Antibody variants against the B5 domain of a phenylalanine–tRNA ligase

An arginine projecting from a helix marked the binding site, offering a positive charge to pair with and a long side chain to lean against. It belonged to the B5 domain of the phenylalanine–tRNA ligase beta subunit from Shouchella clausii, the target for a ranked series of antibody Fv variants. All structures and effects on binding were computed, and none was measured.

Target sequence: RSERVIALDLDKMNERIGTNLSIMEVAALMRRLQFPCEKVGSDLHVTVPHRRGDITIPEDLYEEVARLYGYDELPS

Starting design: VH: EVTLKESGPALVKPTQTLTLTCTFSGFSSSTPGINVGWIRQPPGKALEWLANIYFDDEKRYNPSLKNRLTISKDTSKNQVVLTMTNMDPVDTATYYCARLQGLLLAVWGQGTMVTVSS VL: DIQMTQSPSSLSASVGDRVTITCLASEDIYDVLAWYQQKPGKAPKLLIYAADKLQSGVPSRFSGSGSGTDYTLTISSLQPEDFATYYCQQYNDAALTFGGGTKVEIK

Co-folded model of the target and the binder:
Amino acid sequence: RSERVIALDLDKMNERIGTNLSIMEVAALMRRLQFPCEKVGSDLHVTVPHRRGDITIPEDLYEEVARLYGYDELPS
Amino acid sequence: EVTLKESGPALVKPTQTLTLTCTFSGFSSSTPGINVGWIRQPPGKALEWLANIYFDDEKRYNPSLKNRLTISKDTSKNQVVLTMTNMDPVDTATYYCARLQGLLLAVWGQGTMVTVSS
Amino acid sequence: DIQMTQSPSSLSASVGDRVTITCLASEDIYDVLAWYQQKPGKAPKLLIYAADKLQSGVPSRFSGSGSGTDYTLTISSLQPEDFATYYCQQYNDAALTFGGGTKVEIK
Repeated sequence: RSERVIALDLDKMNERIGTNLSIMEVAALMRRLQFPCEKVGSDLHVTVPHRRGDITIPEDLYEEVARLYGYDELPS
Repeated sequence: EVTLKESGPALVKPTQTLTLTCTFSGFSSSTPGINVGWIRQPPGKALEWLANIYFDDEKRYNPSLKNRLTISKDTSKNQVVLTMTNMDPVDTATYYCARLQGLLLAVWGQGTMVTVSS
Repeated sequence: DIQMTQSPSSLSASVGDRVTITCLASEDIYDVLAWYQQKPGKAPKLLIYAADKLQSGVPSRFSGSGSGTDYTLTISSLQPEDFATYYCQQYNDAALTFGGGTKVEIK
């Protein structure tokens, strides 16, 4: 079994999904998903458990954040 | 814009089960769902969080009340339902539903007052 | 649970005063803190999220600061519409908790 560590660039995520979340708000969402995470500089390093093999790249994490944030709150 | 409205009985007797409904509107039918939390406030007292339900049906409960609370949703009716068992006069409060943005209670309904009395 | 201790529980102030309200968390909440305003008979309204970010439509006289366990809401020049009760709330943990509230009254 291998766990996957994905580096989440906060600024890229916020730009891509249209949010203004802080790094610690995103960390709280990752904990809600039971994904261990760690702040490394300005990035969040997220450990994706084996059970979520569908999450392989940062953009997959952006989609998880968008779902938890609420799609209808996002700018078009 | 999304709006939320609480509904349920104004009066409940001790030991009865309270059922509250949060009806939300302002979404398109193609929206995958809404994340909703419930909060209460006894008269003149502080706010107390009760439960959250997310679009993926994941649920979180206030640990001190988890044995009394059940949250569910009916997406066909744009509703979230909270039940609270074994009501007691100390549970008299205004009950709010609110829209979650992640864990943040961003938009609140107007609240509904529930009195628990014999 | 993360306990939130808010002080003072009430204060009296005049229009134009600078008001500060403090919120103390029982453990580090990493700036994942919101402030709400509640007027009598109304639902709470979000003012500040992530400790220092102003919600859309909230006047710039409101500001938040702090880190770790200690957080502050500041109203730089109190207006008549600011007489209300204010609550802090941590959302760092999924078990959300609120402070006890601070009632701001007219002197």

Heavy- and light-chain residues carry the prefixes H: and L:, and target residues carry none. Numbering is sequential along each chain and follows no antibody scheme. Each round altered the incumbent, the best design up to that point.

In the starting model the arginine, Arg32, lay against H:Tyr54 and formed salt bridges with H:Asp56 and H:Glu58. The heavy chain also covered the stretch from Arg67 to Asp72, where a helix gave way to a loop. The light chain met loop residue Asn20 and the helical face bearing Met24, Glu25 and Arg31.

Round 1 combined H:Tyr54→Glu with L:Asn92→Val, and the variant was predicted to bind more weakly. In CDR-H2, glutamate removed the ring that had rested on Arg32. In CDR-L3, valine could not reproduce the asparagine's side-chain hydrogen bond to Arg31. Either loss may have mattered, but the variant could not be placed reliably on the target. The starting design stayed the incumbent.

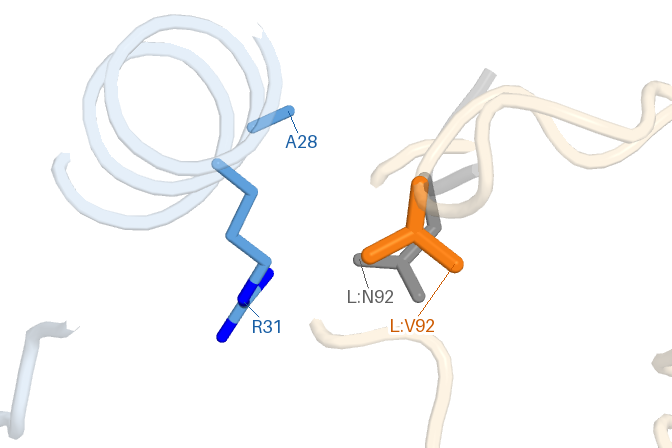
L:Asn92→Val near Ala28 and Arg31, with the old side chain in gray, the new one in orange and target residues in blue. Dashes in these pictures mark polar contacts in a single prediction; the description keeps to bonds found in a majority of the models.

With H:Gly102→Lys and L:Val32→Phe, the round 2 variant was predicted to bind far more weakly and was dropped. The CDR-H3 glycine had made a backbone-to-backbone hydrogen bond with Leu68, while the CDR-L1 valine had sat against Met24 and Glu25. Both changes added bulk where the proteins already met, so crowding was plausible, although no dependable structure confirmed it.

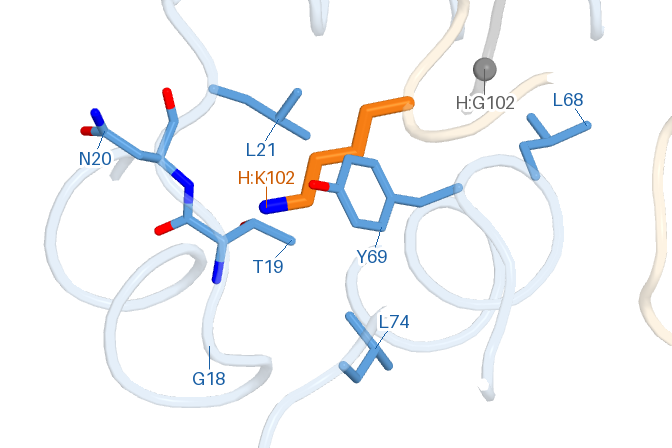
H:Gly102→Lys near Asn20, Leu21, Leu68 and Tyr69, with the variant superimposed on the earlier design's pose.

Round 3 tried H:Glu58→Tyr and L:Lys53→Gln, which also gave much weaker predicted binding. The glutamate had paired with Arg32, and the CDR-L2 lysine had hydrogen-bonded to the backbone and side chain of Asn20. The new contacts were uncertain, but each change removed a charge from a polar contact, a likely cost. Neither was kept.

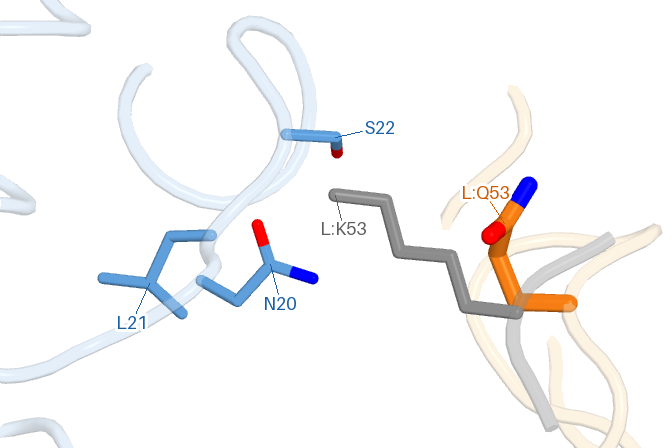
L:Lys53→Gln beside Asn20, Leu21 and Ser22.

In round 4, H:Phe55→Thr and H:Gly102→Tyr produced a design predicted to bind more weakly, leaving the incumbent in place. The CDR-H2 phenylalanine had covered Arg67 and Leu68, a surface that threonine was probably too short to span. Tyrosine, conversely, put a large ring where glycine had approached the Leu68 backbone. Without a trustworthy pose, both explanations remained inferences.

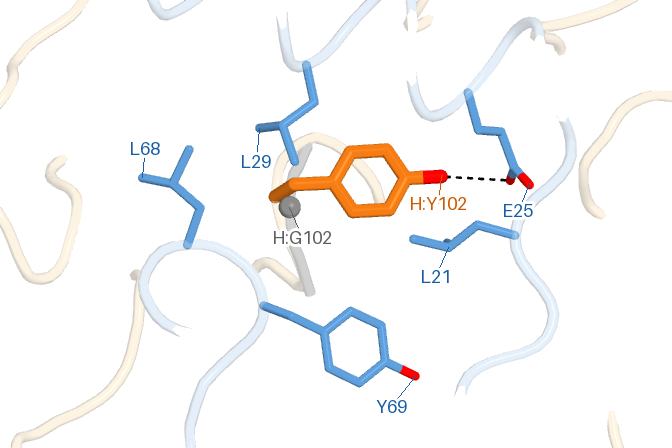
H:Gly102→Tyr among Leu21, Glu25, Leu29, Leu68 and Tyr69.

Round 5 paired H:Asp56→Gln with L:Lys53→Phe, and predicted binding was far weaker. Neutral glutamine could not replace the aspartate's salt bridge to Arg32, and a phenyl ring had no hydrogen-bond donor to offer Asn20. Where the new side chains lay was unresolved, and the pair was discarded.

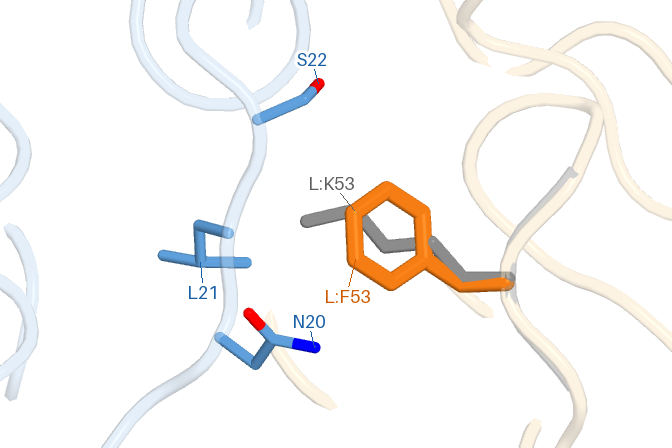
L:Lys53→Phe beside Asn20, Leu21 and Ser22, with the variant overlaid on the earlier design's pose.

The round 6 design, carrying H:Leu100→Tyr and L:Val32→Ile, was predicted to bind more weakly and was set aside. The CDR-H3 leucine had only grazed Tyr69, whereas the valine had fitted against Met24 and Glu25. One position or both may have lacked room for a larger residue, but the modelled complex was too uncertain to tell.

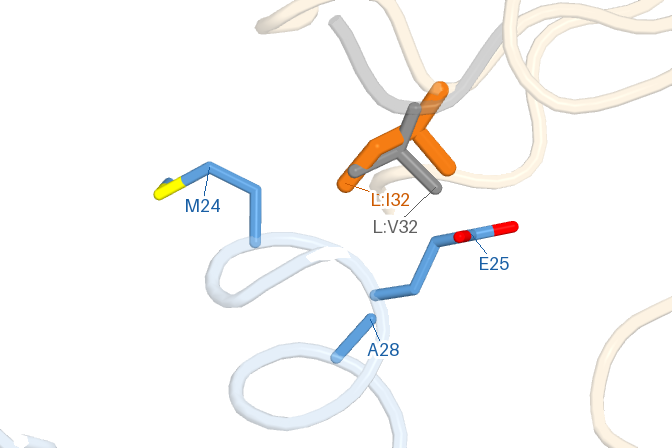
L:Val32→Ile facing Met24, Glu25 and Ala28.

Round 7 introduced H:Asn35→Ser and H:Leu105→Ile, and the result was predicted to bind far more weakly. The CDR-H1 asparagine had hydrogen-bonded to the backbone of Arg67 and Leu68, while the leucine had no persistent target contact. Serine may have been too short to reach, or isoleucine may have disturbed CDR-H3. No reliable pose emerged, and the incumbent stood.

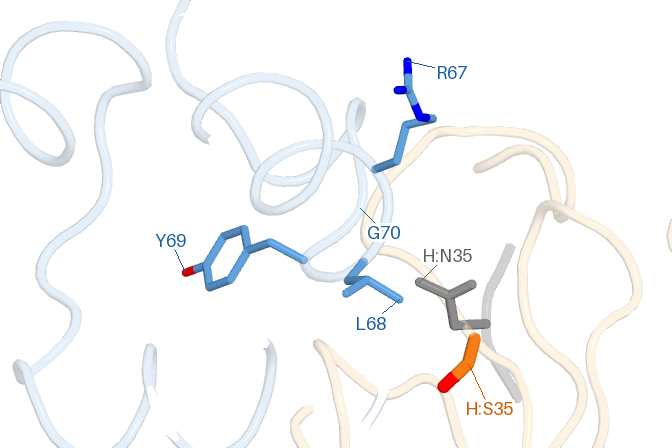
H:Asn35→Ser near Arg67 through Gly70, with the variant placed on the earlier design's pose.

For L:Lys53→Leu and L:Asn92→Glu, in round 8, the prediction was weaker binding. Leucine gave up the amino group that had bonded to Asn20. Glutamate might have been expected to suit Arg31, the asparagine's former partner, but any attraction did not rescue the pair, whose geometry remained unclear. The starting design was retained.

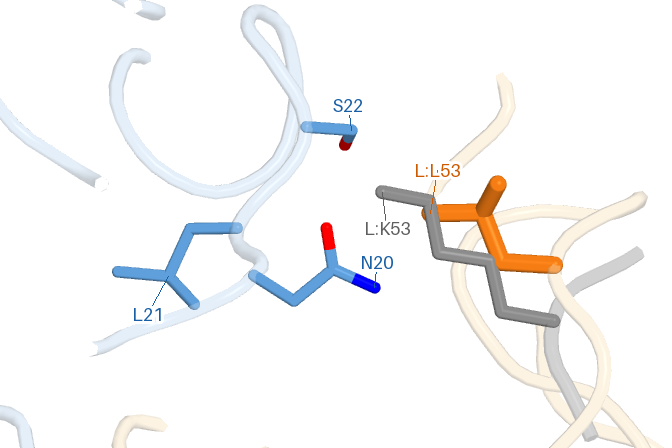
L:Lys53→Leu beside Asn20, Leu21 and Ser22.

Round 9 combined H:Phe55→Tyr with L:Tyr30→Gln, and the variant was predicted to bind more tightly. H:Tyr55 preserved the ring's contact with Arg67 and Leu68, and the CDR-L1 glutamine lay against Met24 as its predecessor had. These unchanged partners did not explain the gain, although later models showed H:Tyr55 hydrogen-bonding to Glu64. The variant became the incumbent.

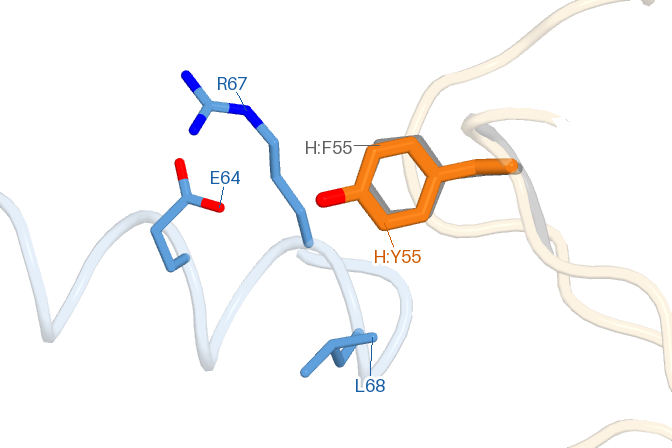
H:Phe55→Tyr near Glu64, Arg67 and Leu68.

In round 10, H:Pro32→Ser and L:Lys53→Arg gave tighter predicted binding, and both were carried forward. The proline, which had touched Tyr71 in the starting model, had no stable contact in the incumbent, and serine made none here. Arginine exchanged the lysine's bond to the Asn20 side chain for a broader hold, bonding to the backbone of Asn20 and Leu21 and resting on Ser22. Framework residue L:Tyr49 also gained a bond to the Asn20 backbone. The wide guanidinium group probably suited this loop's carbonyls, though it was not tested alone.

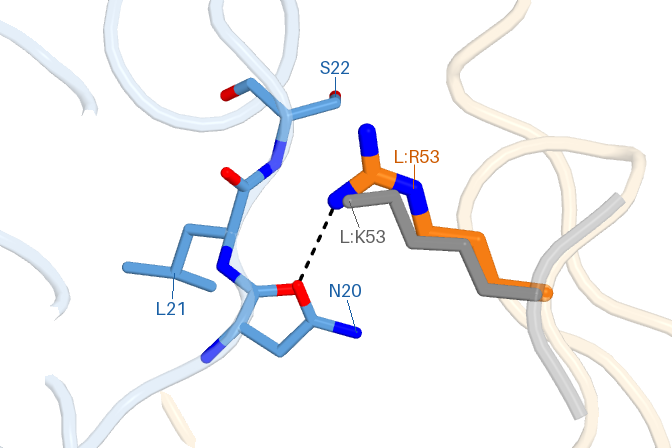
L:Lys53→Arg beside Asn20, Leu21 and Ser22.

Round 11 tried H:Arg99→Leu with L:Arg53→Asn, yielding a design predicted to bind far more weakly. In the incumbent, the CDR-H3 arginine had bonded to the Gly70 backbone and formed a salt bridge with Glu73, whereas leucine merely leaned on Tyr71. The short asparagine scarcely reached Asn20, and L:Tyr49 lost its bond to that residue's backbone. Loosening the hold on both target loops was the likely cause, and the changes were rejected.

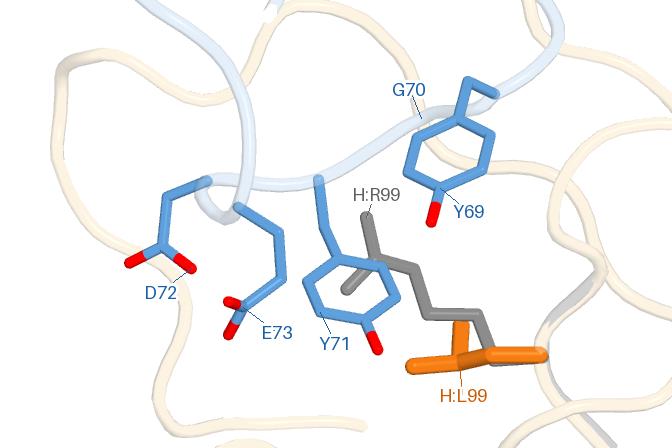
H:Arg99→Leu alongside Tyr69 through Glu73.

With H:Glu58→Asp and H:Gly102→Ala, the round 12 design was predicted to bind more tightly and became the incumbent. H:Glu58 had by then been touching Arg32 without a salt bridge, and the shorter aspartate restored that pairing. Alanine kept the backbone bond to Leu68 and added contact with Leu29, suggesting a space that admitted a methyl group but not lysine or tyrosine. The gain came even though H:Asp56 now lay near the similarly charged Glu64.

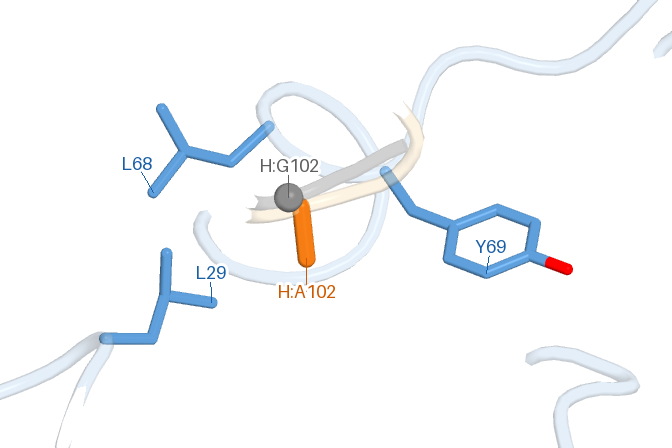
H:Gly102→Ala near Leu29, Leu68 and Tyr69.

Round 13 brought L:Gln30→Ile and L:Ala94→Glu, and predicted binding was weaker, so neither was kept. Isoleucine touched Met24 as glutamine had, and neither residue at L:94 engaged the target steadily. H:Asp56 was even relieved of its closeness to Glu64. The contacts did not account for this result.

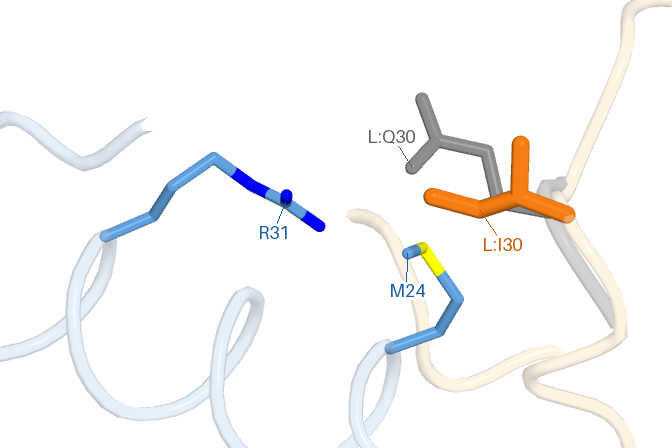
L:Gln30→Ile near Met24 and Arg31.

The round 14 variant, with L:Gln30→Gly and L:Asn92→Ser, was predicted to bind far more weakly. Glycine left Met24 almost untouched. Serine preserved the bond from its own backbone to Arg31 but lost the side-chain bond. Together the smaller residues apparently loosened the light chain's hold on this helix, outweighing any benefit from H:Asp56 again parting from Glu64. The incumbent was unchanged.

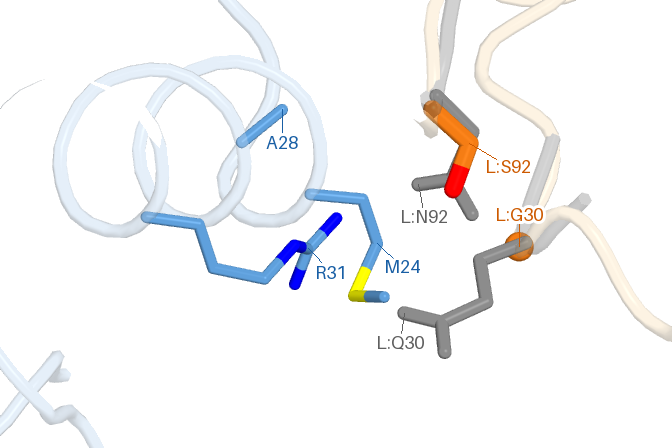
L:Asn92→Ser and L:Gln30→Gly facing Met24, Ala28 and Arg31.

In round 15, H:Asn35→Ser and H:Tyr55→Phe led to weaker predicted binding and were not adopted. Serine lost the bonds to the backbone of Arg67 and Leu68, supporting the inference from round 7. Phenylalanine still covered those residues but lacked the hydroxyl that had bonded to Glu64. Nearby, H:Tyr54 left Leu68, and H:Arg60 lost a bond to the Arg32 backbone. A new backbone bond between H:Ala102 and Tyr69, and the separation of H:Asp56 from Glu64, evidently did not compensate.

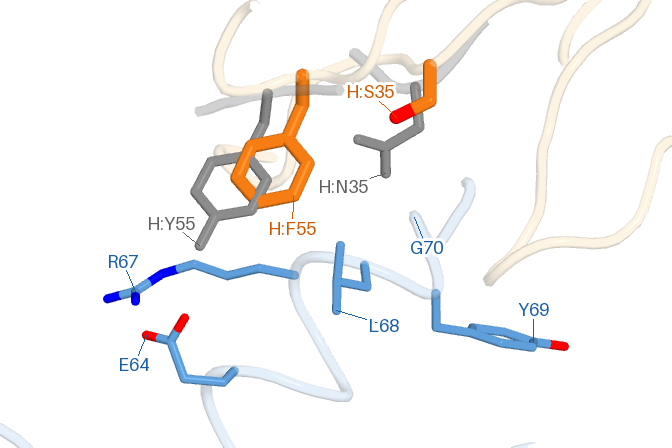
H:Tyr55→Phe and H:Asn35→Ser near Glu64 and Arg67 through Gly70.

Round 16 paired H:Arg99→Asp with L:Arg53→His, and the design was predicted to bind far more weakly. H:Arg99 had bonded to the Gly70 backbone and, in this incumbent, paired with Asp72, which an aspartate would probably repel. Histidine, shorter and mostly neutral, seemed unlikely to match the arginine's reach from Asn20 to Ser22. The variant had no dependable pose and was dropped.

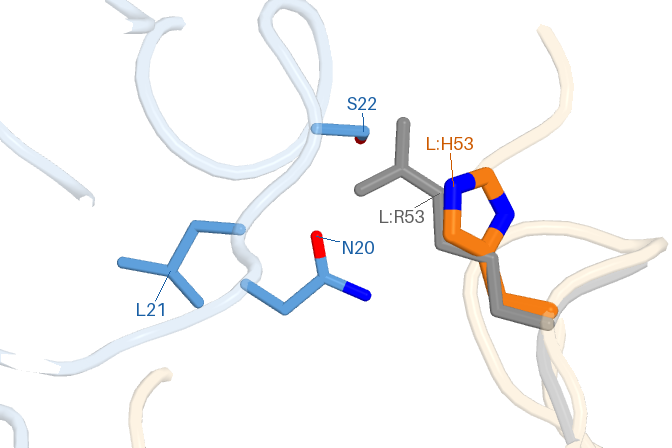
L:Arg53→His beside Asn20, Leu21 and Ser22, with the variant superimposed on the earlier design's pose.

The best design overall was that of round 12, predicted to bind far more tightly than the start. It carried H:Pro32→Ser, H:Phe55→Tyr, H:Glu58→Asp, H:Gly102→Ala, L:Tyr30→Gln and L:Lys53→Arg. Its interface was modelled with confidence and also showed H:Ser32 bonding to the Tyr71 backbone.

Final design: VH: EVTLKESGPALVKPTQTLTLTCTFSGFSSSTSGINVGWIRQPPGKALEWLANIYYDDDKRYNPSLKNRLTISKDTSKNQVVLTMTNMDPVDTATYYCARLQALLLAVWGQGTMVTVSS VL: DIQMTQSPSSLSASVGDRVTITCLASEDIQDVLAWYQQKPGKAPKLLIYAADRLQSGVPSRFSGSGSGTDYTLTISSLQPEDFATYYCQQYNDAALTFGGGTKVEIK

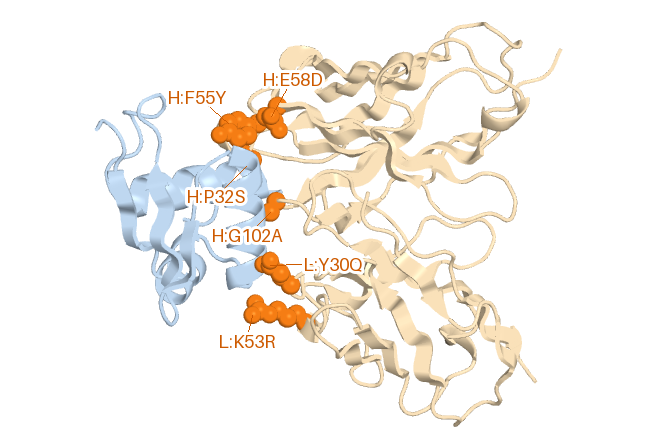
The whole final complex, with the target in pale blue, the binder in pale orange and side chains that differ from the start as orange spheres.

Because the changes came in pairs, preferences at single positions remained inferences. Around Arg32, the predictions favored an aromatic ring at H:54 and acidic residues at H:56 and H:58. Along the helix ending at Tyr69, they favored tyrosine at H:55, asparagine at H:35 and a small residue, preferably alanine, at H:102. The target's loops were best served by arginines, at L:53 for the backbone of Asn20 and Leu21 and at H:99 for Gly70 and its acidic neighbours. The face from Met24 to Arg31 suited glutamine at L:30, valine at L:32 and asparagine at L:92. H:Leu103 on Ala28, Leu29 and Arg32, and L:Tyr91 on Glu25, also belonged to the interface but were never varied.

The predictions disfavored adding large side chains at H:102, enlarging L:32, neutralizing the acids around Arg32, removing the positive charge at L:53 or H:99, and shortening the asparagines that reached the target's hydrogen-bonding groups.